User: The target is a putative gamma-glutamylcyclotransferase from Sphingomonadaceae: MTRALPLFVYGTLHPRAGTQMGDWLAARLVRSEQATIPGRLYGIDGGSGWFPALLPASGDEIVRGTSCTLRLEAGDLALLDRYEGAEYRREAAAVQIASRGEVCAQVYLWRAPLPPGAPLIPGGDFLDWLRTGRRKAFSAL

The starting design is a 77-residue minibinder: MEEKYYPYEKLIERAQSLKAEVDYLESLAGENSGEILLQIYRYKRALAEVVFVIYVKMQGDGFTYEEVDKMAEKYID

A model of the two together, with the target as the first chain:
């Protein structure tokens, strides 16, 4: 029997993104809730579009995203880790959900050097930053 | 035609091309150019997305994760 895994997502990895990874997540989704996490969010210019880097922060900065509770099968977590790649590390963190308070979720943190000049995303909301700046989300496909 | 609907052969070929570009860029060790670092991240992100498509296709075809890992080791890594 597989256990449910809460995963905090804050960028292009989202069950409703309309991408193949989004559909893969949606097939495993038990619940999704708006959430926040302490941190700073930077944009990485992927050429065809942007993807985000979440770094821990010591101040009161927050990142807005979604807590996705996933029912994963054997091997699914390893596939997800390979999808995120070596620049991200999956770590447990406390996230805040308005209706439920603090819950523990997994999160992918950027653990590689930032490229010089990577912009800080004000307000910690990647999708809003794309929309207000007329920026595209990264896609290789 | 979108690449996610390509046969395995085409997806693997693209992954190998992207991996070769990553390897080349990483071989420029000692370069202090932020542009090189950004290009590494760009190609790595693209590679990860193509490889994900291969993995999901293999899951749908009934391959185990051990078989997925062996495919990656043989053809991509």
């Amino acid at each position: 029997m597989t256990r449910a895994l809460p995963l905090f997502v804050y960028g292009t990895l989202h069950p409703r993104a309309g991408t193949q990874m989004g559909d893969w997540l949606a097939a495993r989704l038990v619940r999704s809730e708006q959430a926040t996490i302490p941190g700073r969010l930077y944009g990485i210019d992927g050429g065809s579009g942007w993807f985000p880097a979440l770094l821990p922060a010591s101040g009161d900065e927050i990142v807005r995203g979604t807590s996705c509770t996933l029912r994963l099968e054997a091997g699914d977590l390893a596939l997800l880790d390979r999808y995120e790649g070596a620049e991200y590390r999956r770590e447990a963190a406390a996230v805040q959900i308005a209706s439920r308070g603090e819950v523990c979720a997994q999160v992918y943190l950027w653990r590689a050097p930032l490229p010089p000049g990577a912009p800080l995303i004000p307000g910690g909301d990647f999708l809003d930053w794309l929309r207000t700046g007329r920026r595209k989300a990264f896609s290789a496909l | 035609m979108e690449e996610k609907y390509y046969p395995y052969e085409k997806l693997i070929e693209r992954a190998q091309s992207l991996k070769a570009e990553v390897d080349y860029l990483e071989s420029l060790a000692g370069e202090n150019s932020g542009e090189i670092l950004l290009q590494i991240y760009r190609y790595k992100r693209a590679l990860a997305e193509v490889v994900f498509v291969i993995y999901v296709k293999m899951q749908g075809d009934g391959f185990t994760y051990e078989e997925v890992d062996k495919m990656a080791e043989k053809y991509i890594d």

Where do they meet?

Advisor: The binder's second helix runs from a helical patch of the target (Met21, Trp24, Leu79, Tyr83) toward the target's Asp45, Pro115 and Phe138. All structures and outcomes here are a model's predictions, not laboratory measurements.

User: The first mutant is E3Q/R42L. Binder Glu3 touches target Leu141, while Arg42 lies along target Asp45, Gly46 and Gly47, forming a salt bridge and backbone hydrogen bond with Asp45. How does it stack up against the parent sequence?

Advisor: Far behind in predicted binding. Gln3 has no stable contact, Leu42 only grazes the target, and binder Tyr41 loses its hold around target Pro115. Leucine probably cannot replace arginine's reach and polar bonds, though either substitution could contribute.

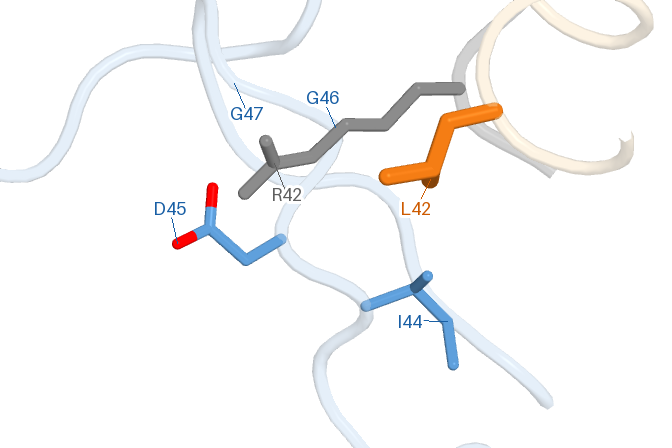
R42L beside target Asp45, Gly46 and Gly47, with the old side chain gray, the new one orange and target residues blue. These views use one predicted model apiece and draw its polar contacts as dashes; only those that persist from model to model count as bonds in the text.

User: Would L37I/R42Y strengthen the grip? It replaces the same arginine, plus Leu37, which brushes target Pro113 to Pro115.

Advisor: No, the predicted grip is much weaker. Ile37 makes no lasting contact, and Tyr42 rests on target Gly46 and Phe138. Aromatic packing seems a poor exchange for the bonds to target Asp45.

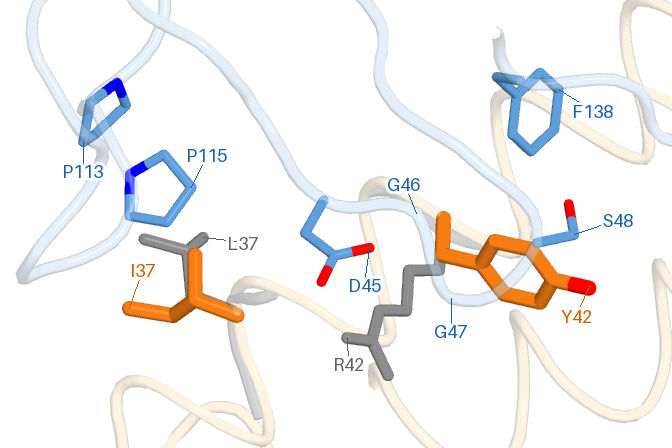
L37I/R42Y near target Asp45, Gly46, Pro115 and Phe138.

User: Binder Leu38 sits on target Pro115, and Asp77 pairs with target Arg82. What happens to affinity with L38D/D77Q?

Advisor: Predicted affinity falls. Asp38 still meets the proline, but puts a charge against a nonpolar ring, and neutral Gln77 loses the salt bridge. Either could be costly.

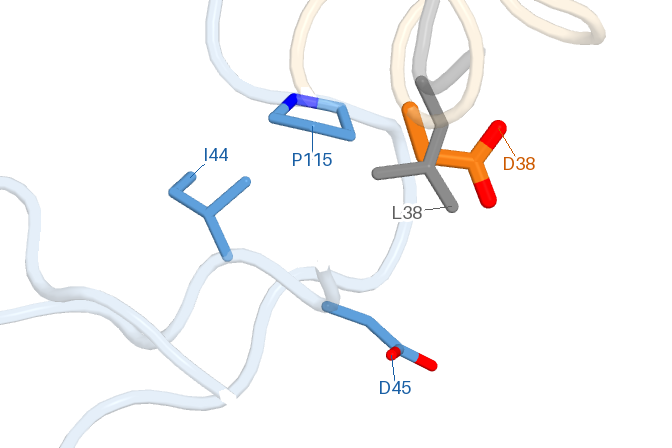
L38D near target Ile44, Asp45 and Pro115.

User: How does A48V/F52Y compare? Binder Ala48 skims target Arg82 and Tyr83, and Phe52 nestles among target Met21, Trp24, Leu79 and Tyr83.

Advisor: It is predicted to trail the parent sequence. Val48 packs against target Tyr83 and Tyr52 keeps the same neighbors, but binder Gln59 loses its hydrogen bond to target Asp76. The added hydroxyl may suit this hydrophobic patch poorly.

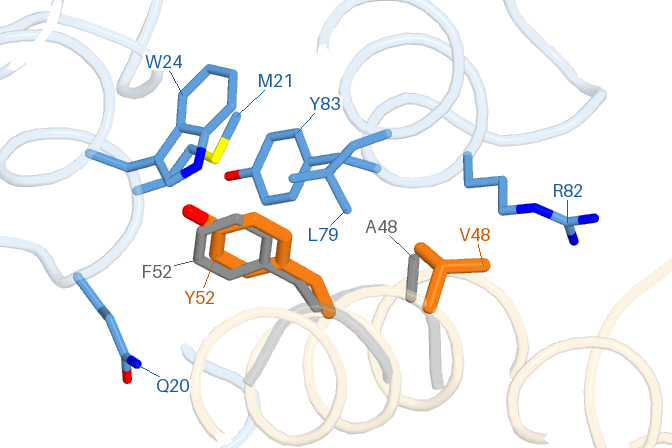
A48V/F52Y among target Met21, Trp24, Leu79 and Tyr83.

User: Would E21K/V53D tighten binding? Binder Glu21 has no regular target contact, and Val53 touches target Gln20 and Leu141.

Advisor: Yes, predicted binding strengthens, and this becomes the parent sequence. Asp53 keeps both neighbors and adds a hydrogen bond to target Gln20, although binder Gln59 loses its own hydrogen bonds. A polar partner for the glutamine plausibly helps, but Lys21, still off the interface, cannot be ruled out.

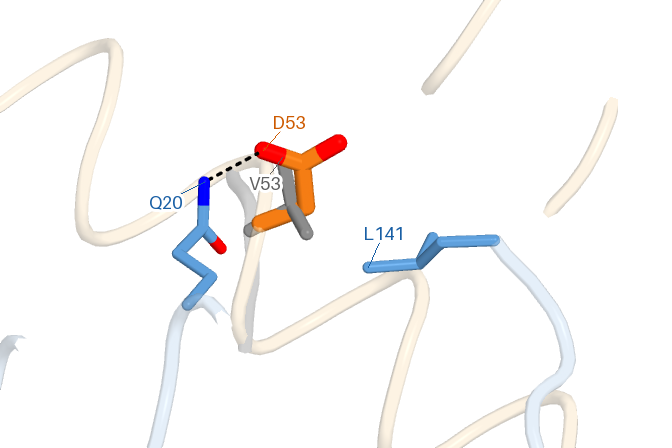
V53D beside target Gln20 and Leu141.

User: Binder Glu49 now touches target Tyr83 and Phe138 through Ala140, hydrogen bonding to Ala140's backbone. Tyr55 lies on target Leu79 and Arg82. What does E49V/Y55W do to affinity?

Advisor: Computed affinity drops. Trp55 keeps the same partners, while Val49 retains only target Tyr83 and Ala140. Position 49 may need a longer side chain that can hydrogen bond.

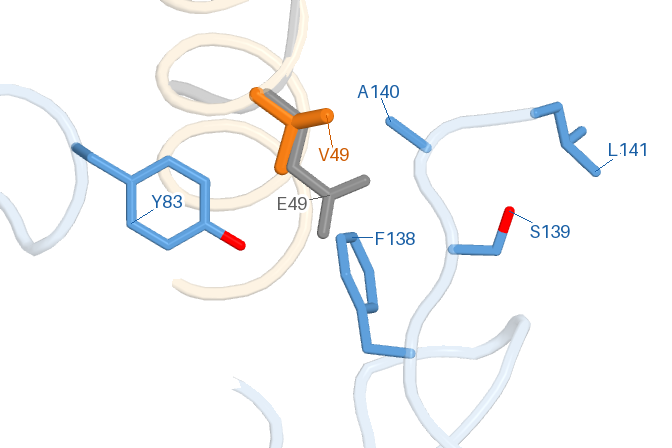
E49V near target Tyr83, Phe138 and Ala140.

User: Binder Arg45 packs against target Phe51, Tyr83 and Phe138, hydrogen bonding to the backbone of Tyr83 and Glu84. Ala46 hardly reaches target Phe138 and Ala140. Where does R45K/A46L stand?

Advisor: Ahead in predicted binding, so both substitutions join the parent sequence. Lys45 gives up the backbone bonds but keeps both phenylalanines, and Leu46 packs against target Phe138 and Ala140. Binder Glu49 switches its hydrogen bond to target Tyr83. Leucine may fill space that alanine leaves empty, though the credit belongs to the pair.

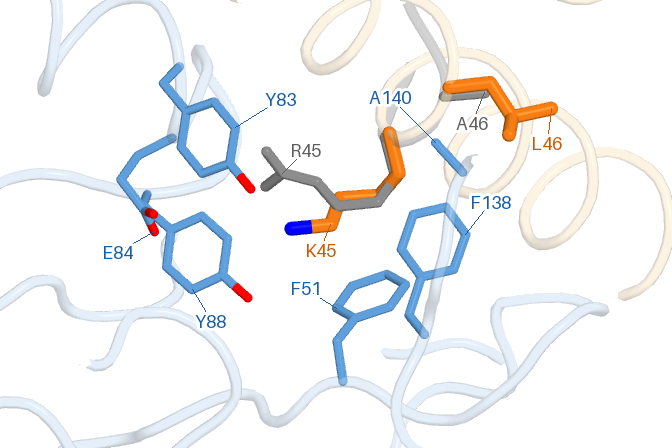
R45K/A46L near target Phe51, Tyr83, Phe138 and Ala140.

User: Would L46I/V51K improve the hold? It changes that leucine and binder Val51, which rests on target Arg82.

Advisor: No, the modelled hold weakens sharply. Ile46 keeps only target Phe138, and Lys51 has no steady partner. Isoleucine's branching may fit poorly, and the arginine may repel lysine.

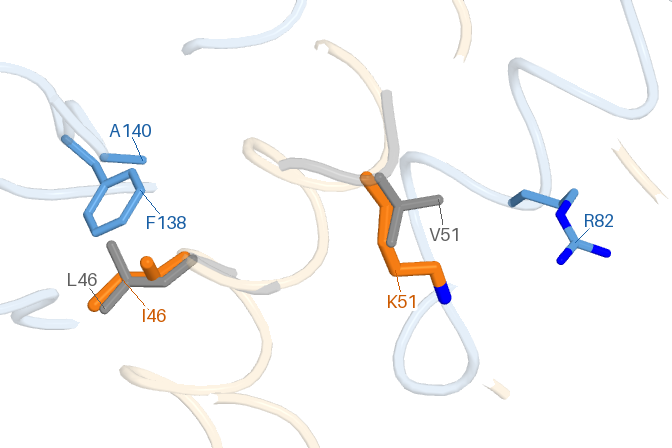
L46I/V51K near target Arg82, Phe138 and Ala140.

User: What about affinity with L37F/A48K? Binder Leu37 skirts the target's Pro115 loop, and Ala48 now sits against target Tyr83.

Advisor: Predicted affinity falls steeply. Phe37 finds no stable contact. Lys48 gains a salt bridge to target Glu87 and a hydrogen bond to Glu84's backbone, but leaves Tyr83, while binder Val51 loses target Arg82. Close packing here may matter more than extra polar bonds.

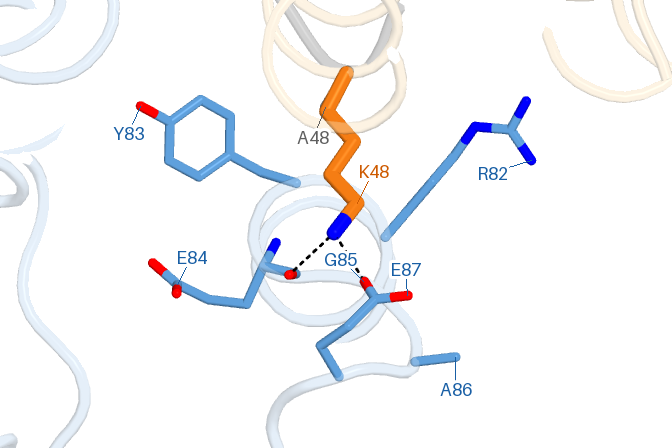
A48K near target Tyr83, Glu84 and Glu87.

User: How does L37E/L46V measure up? Again, binder Leu37 is marginal, while Leu46 covers target Phe138 and Ala140.

Advisor: It falls behind in the prediction. Glu37 makes no steady contact, and Val46 scarcely meets either target residue, suggesting that valine is too short.

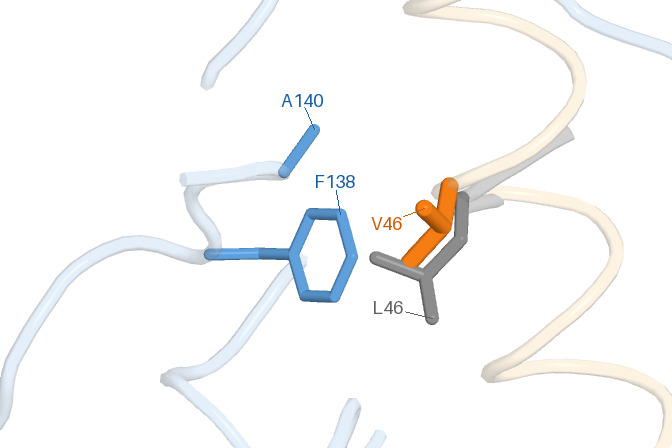
L46V beside target Phe138 and Ala140.

User: Would E49G/F52W strengthen binding? Binder Glu49 touches target Tyr83 and Ala140, and Phe52 occupies the hydrophobic patch, now also meeting target Gln20.

Advisor: No, binding is expected to weaken. Trp52 keeps the same neighbors, but Gly49 loses the hydrogen bond to target Tyr83 and most of its packing. Glycine may also destabilize the helix, and tryptophan's share is unclear.

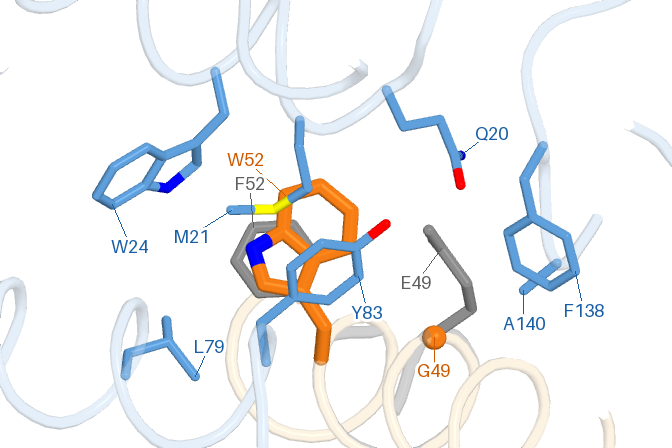
E49G/F52W among target Trp24, Leu79, Tyr83 and Ala140.

User: What happens to affinity with L46W/F52Y, which enlarges the binder residues on target Phe138 and in that patch?

Advisor: Computed affinity drops a long way. Trp46 keeps only target Ala140. Tyr52 hydrogen bonds to the backbone of target Gln20, while binder Asp53 loses its bond to that residue. Both positions may have little room for extra bulk.

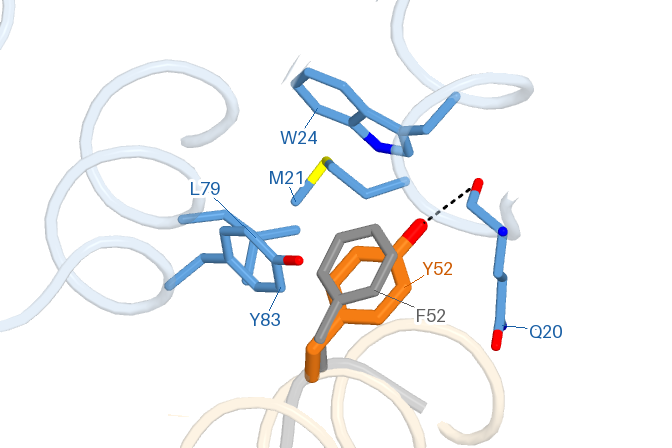
F52Y among target Gln20, Met21, Trp24, Leu79 and Tyr83.

User: Binder Leu38 touches target Pro115. Tyr41 packs on target Glu87, Trp110, Ala112 and Pro115, and hydrogen bonds to Pro113's backbone. How does L38Y/Y41L compare?

Advisor: Roughly level in predicted binding, and the parent sequence stays. Leu41 keeps only target Glu87 and Trp110, while Tyr38 touches target Asp45 and Pro115 and hydrogen bonds to Pro116's backbone. One tyrosine may compensate for the other. Binder Arg42 loses its bonds to target Asp45, so these appear dispensable in this arrangement.

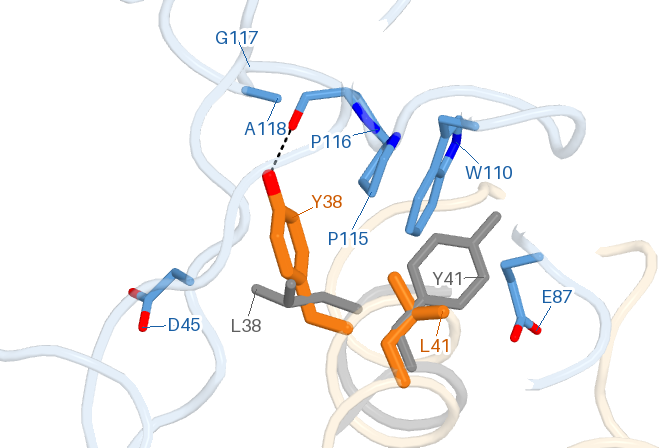
L38Y/Y41L near target Asp45, Glu87, Trp110 and Pro115.

User: Would L46M/F52N firm up the grip? These are again the binder residues facing target Phe138 and Ala140, and the Trp24 patch.

Advisor: No, the predicted grip is far weaker, and the binder shifts position. Met46 keeps only target Phe138, and Asn52 only target Tyr83. Small, polar asparagine probably cannot anchor the helix in that hydrophobic patch.

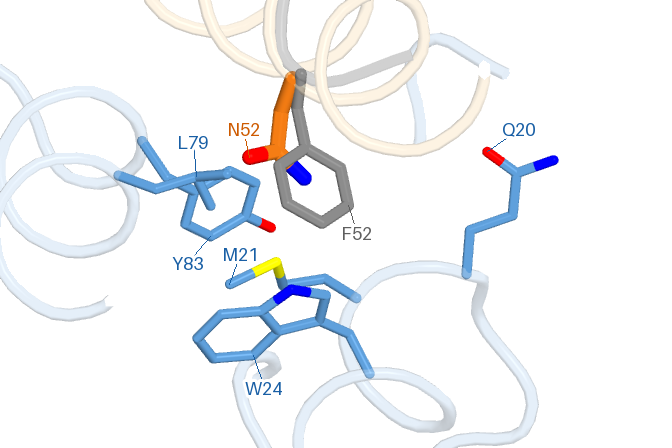
F52N near target Met21, Trp24, Leu79 and Tyr83.

User: Binder Leu37 grazes the target's Pro115 loop, and Ala72 grazes target Arg82. What does L37I/A72V do to affinity?

Advisor: Predicted affinity holds steady, and neither substitution is kept. Ile37 has no stable contact and Val72 stays marginal, although binder Tyr65 loses target Ala74 and Asp76. This tolerance points to R42Y as the likelier cause of the L37I/R42Y loss.

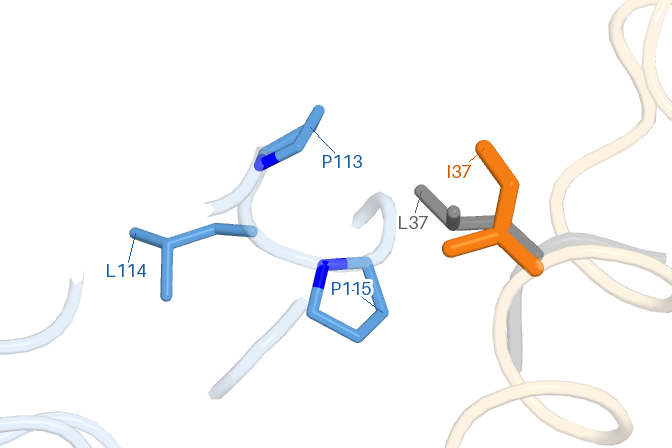
L37I near target Pro113, Leu114 and Pro115.

User: Binder Lys45 lies against target Phe51 and Phe138. Tyr65, on the third helix, covers target Ala74, Gly75, Asp76 and Leu79, hydrogen bonding to Asp76. Where does K45H/Y65V land?

Advisor: Far behind in modelled binding. His45 keeps both phenylalanines, whereas Val65 loses all steady contact. Losing the tyrosine's reach is the likelier cause, though histidine may contribute.

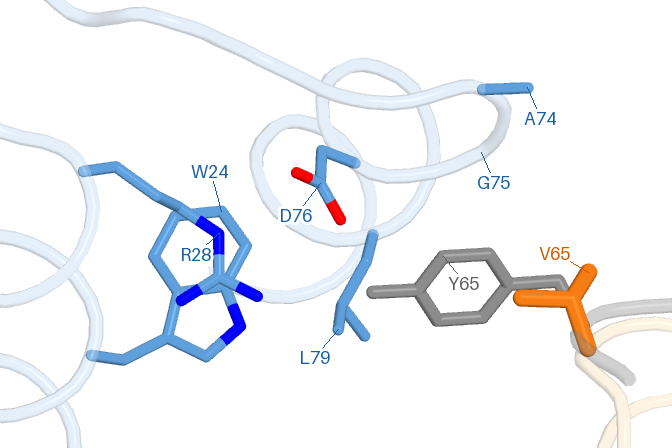
Y65V near target Ala74, Gly75, Asp76 and Leu79.

User: Which design is best overall?

Advisor: The one carrying E21K/R45K/A46L/V53D, predicted to bind far better than the start, with a confidently modelled interface: MEEKYYPYEKLIERAQSLKAKVDYLESLAGENSGEILLQIYRYKKLLAEVVFDIYVKMQGDGFTYEEVDKMAEKYID

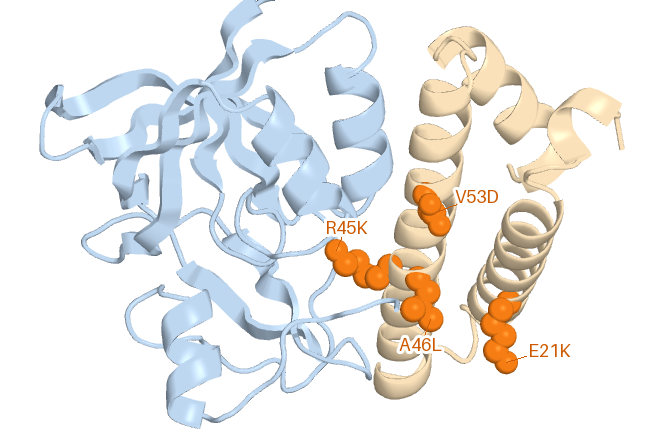
The final complex, with the target pale blue, the binder pale orange and the side chains that differ from the start as orange spheres.

User: What does this target want from a binder?

Advisor: The predictions favor a second helix with Phe52 in the patch around target Trp24, Leu46 on target Phe138 and Ala140, and Lys45 against target Phe51 and Phe138. Polar binder residues line this core: Arg42 meets target Asp45, Lys44 target Glu87, Glu49 target Tyr83, and Asp53 target Gln20. At the edges, they favor a tyrosine at 41 or 38 by the target's Pro115 loop, Tyr65 by target Leu79, and Asp77 opposite target Arg82.

They disfavor mutants that replace Arg42 with an uncharged residue, shorten Glu49 or Tyr65, put lysine at 48 or 51, or swap Leu46 or Phe52 even for close relatives. Since the substitutions come in pairs, each single-position preference remains an inference.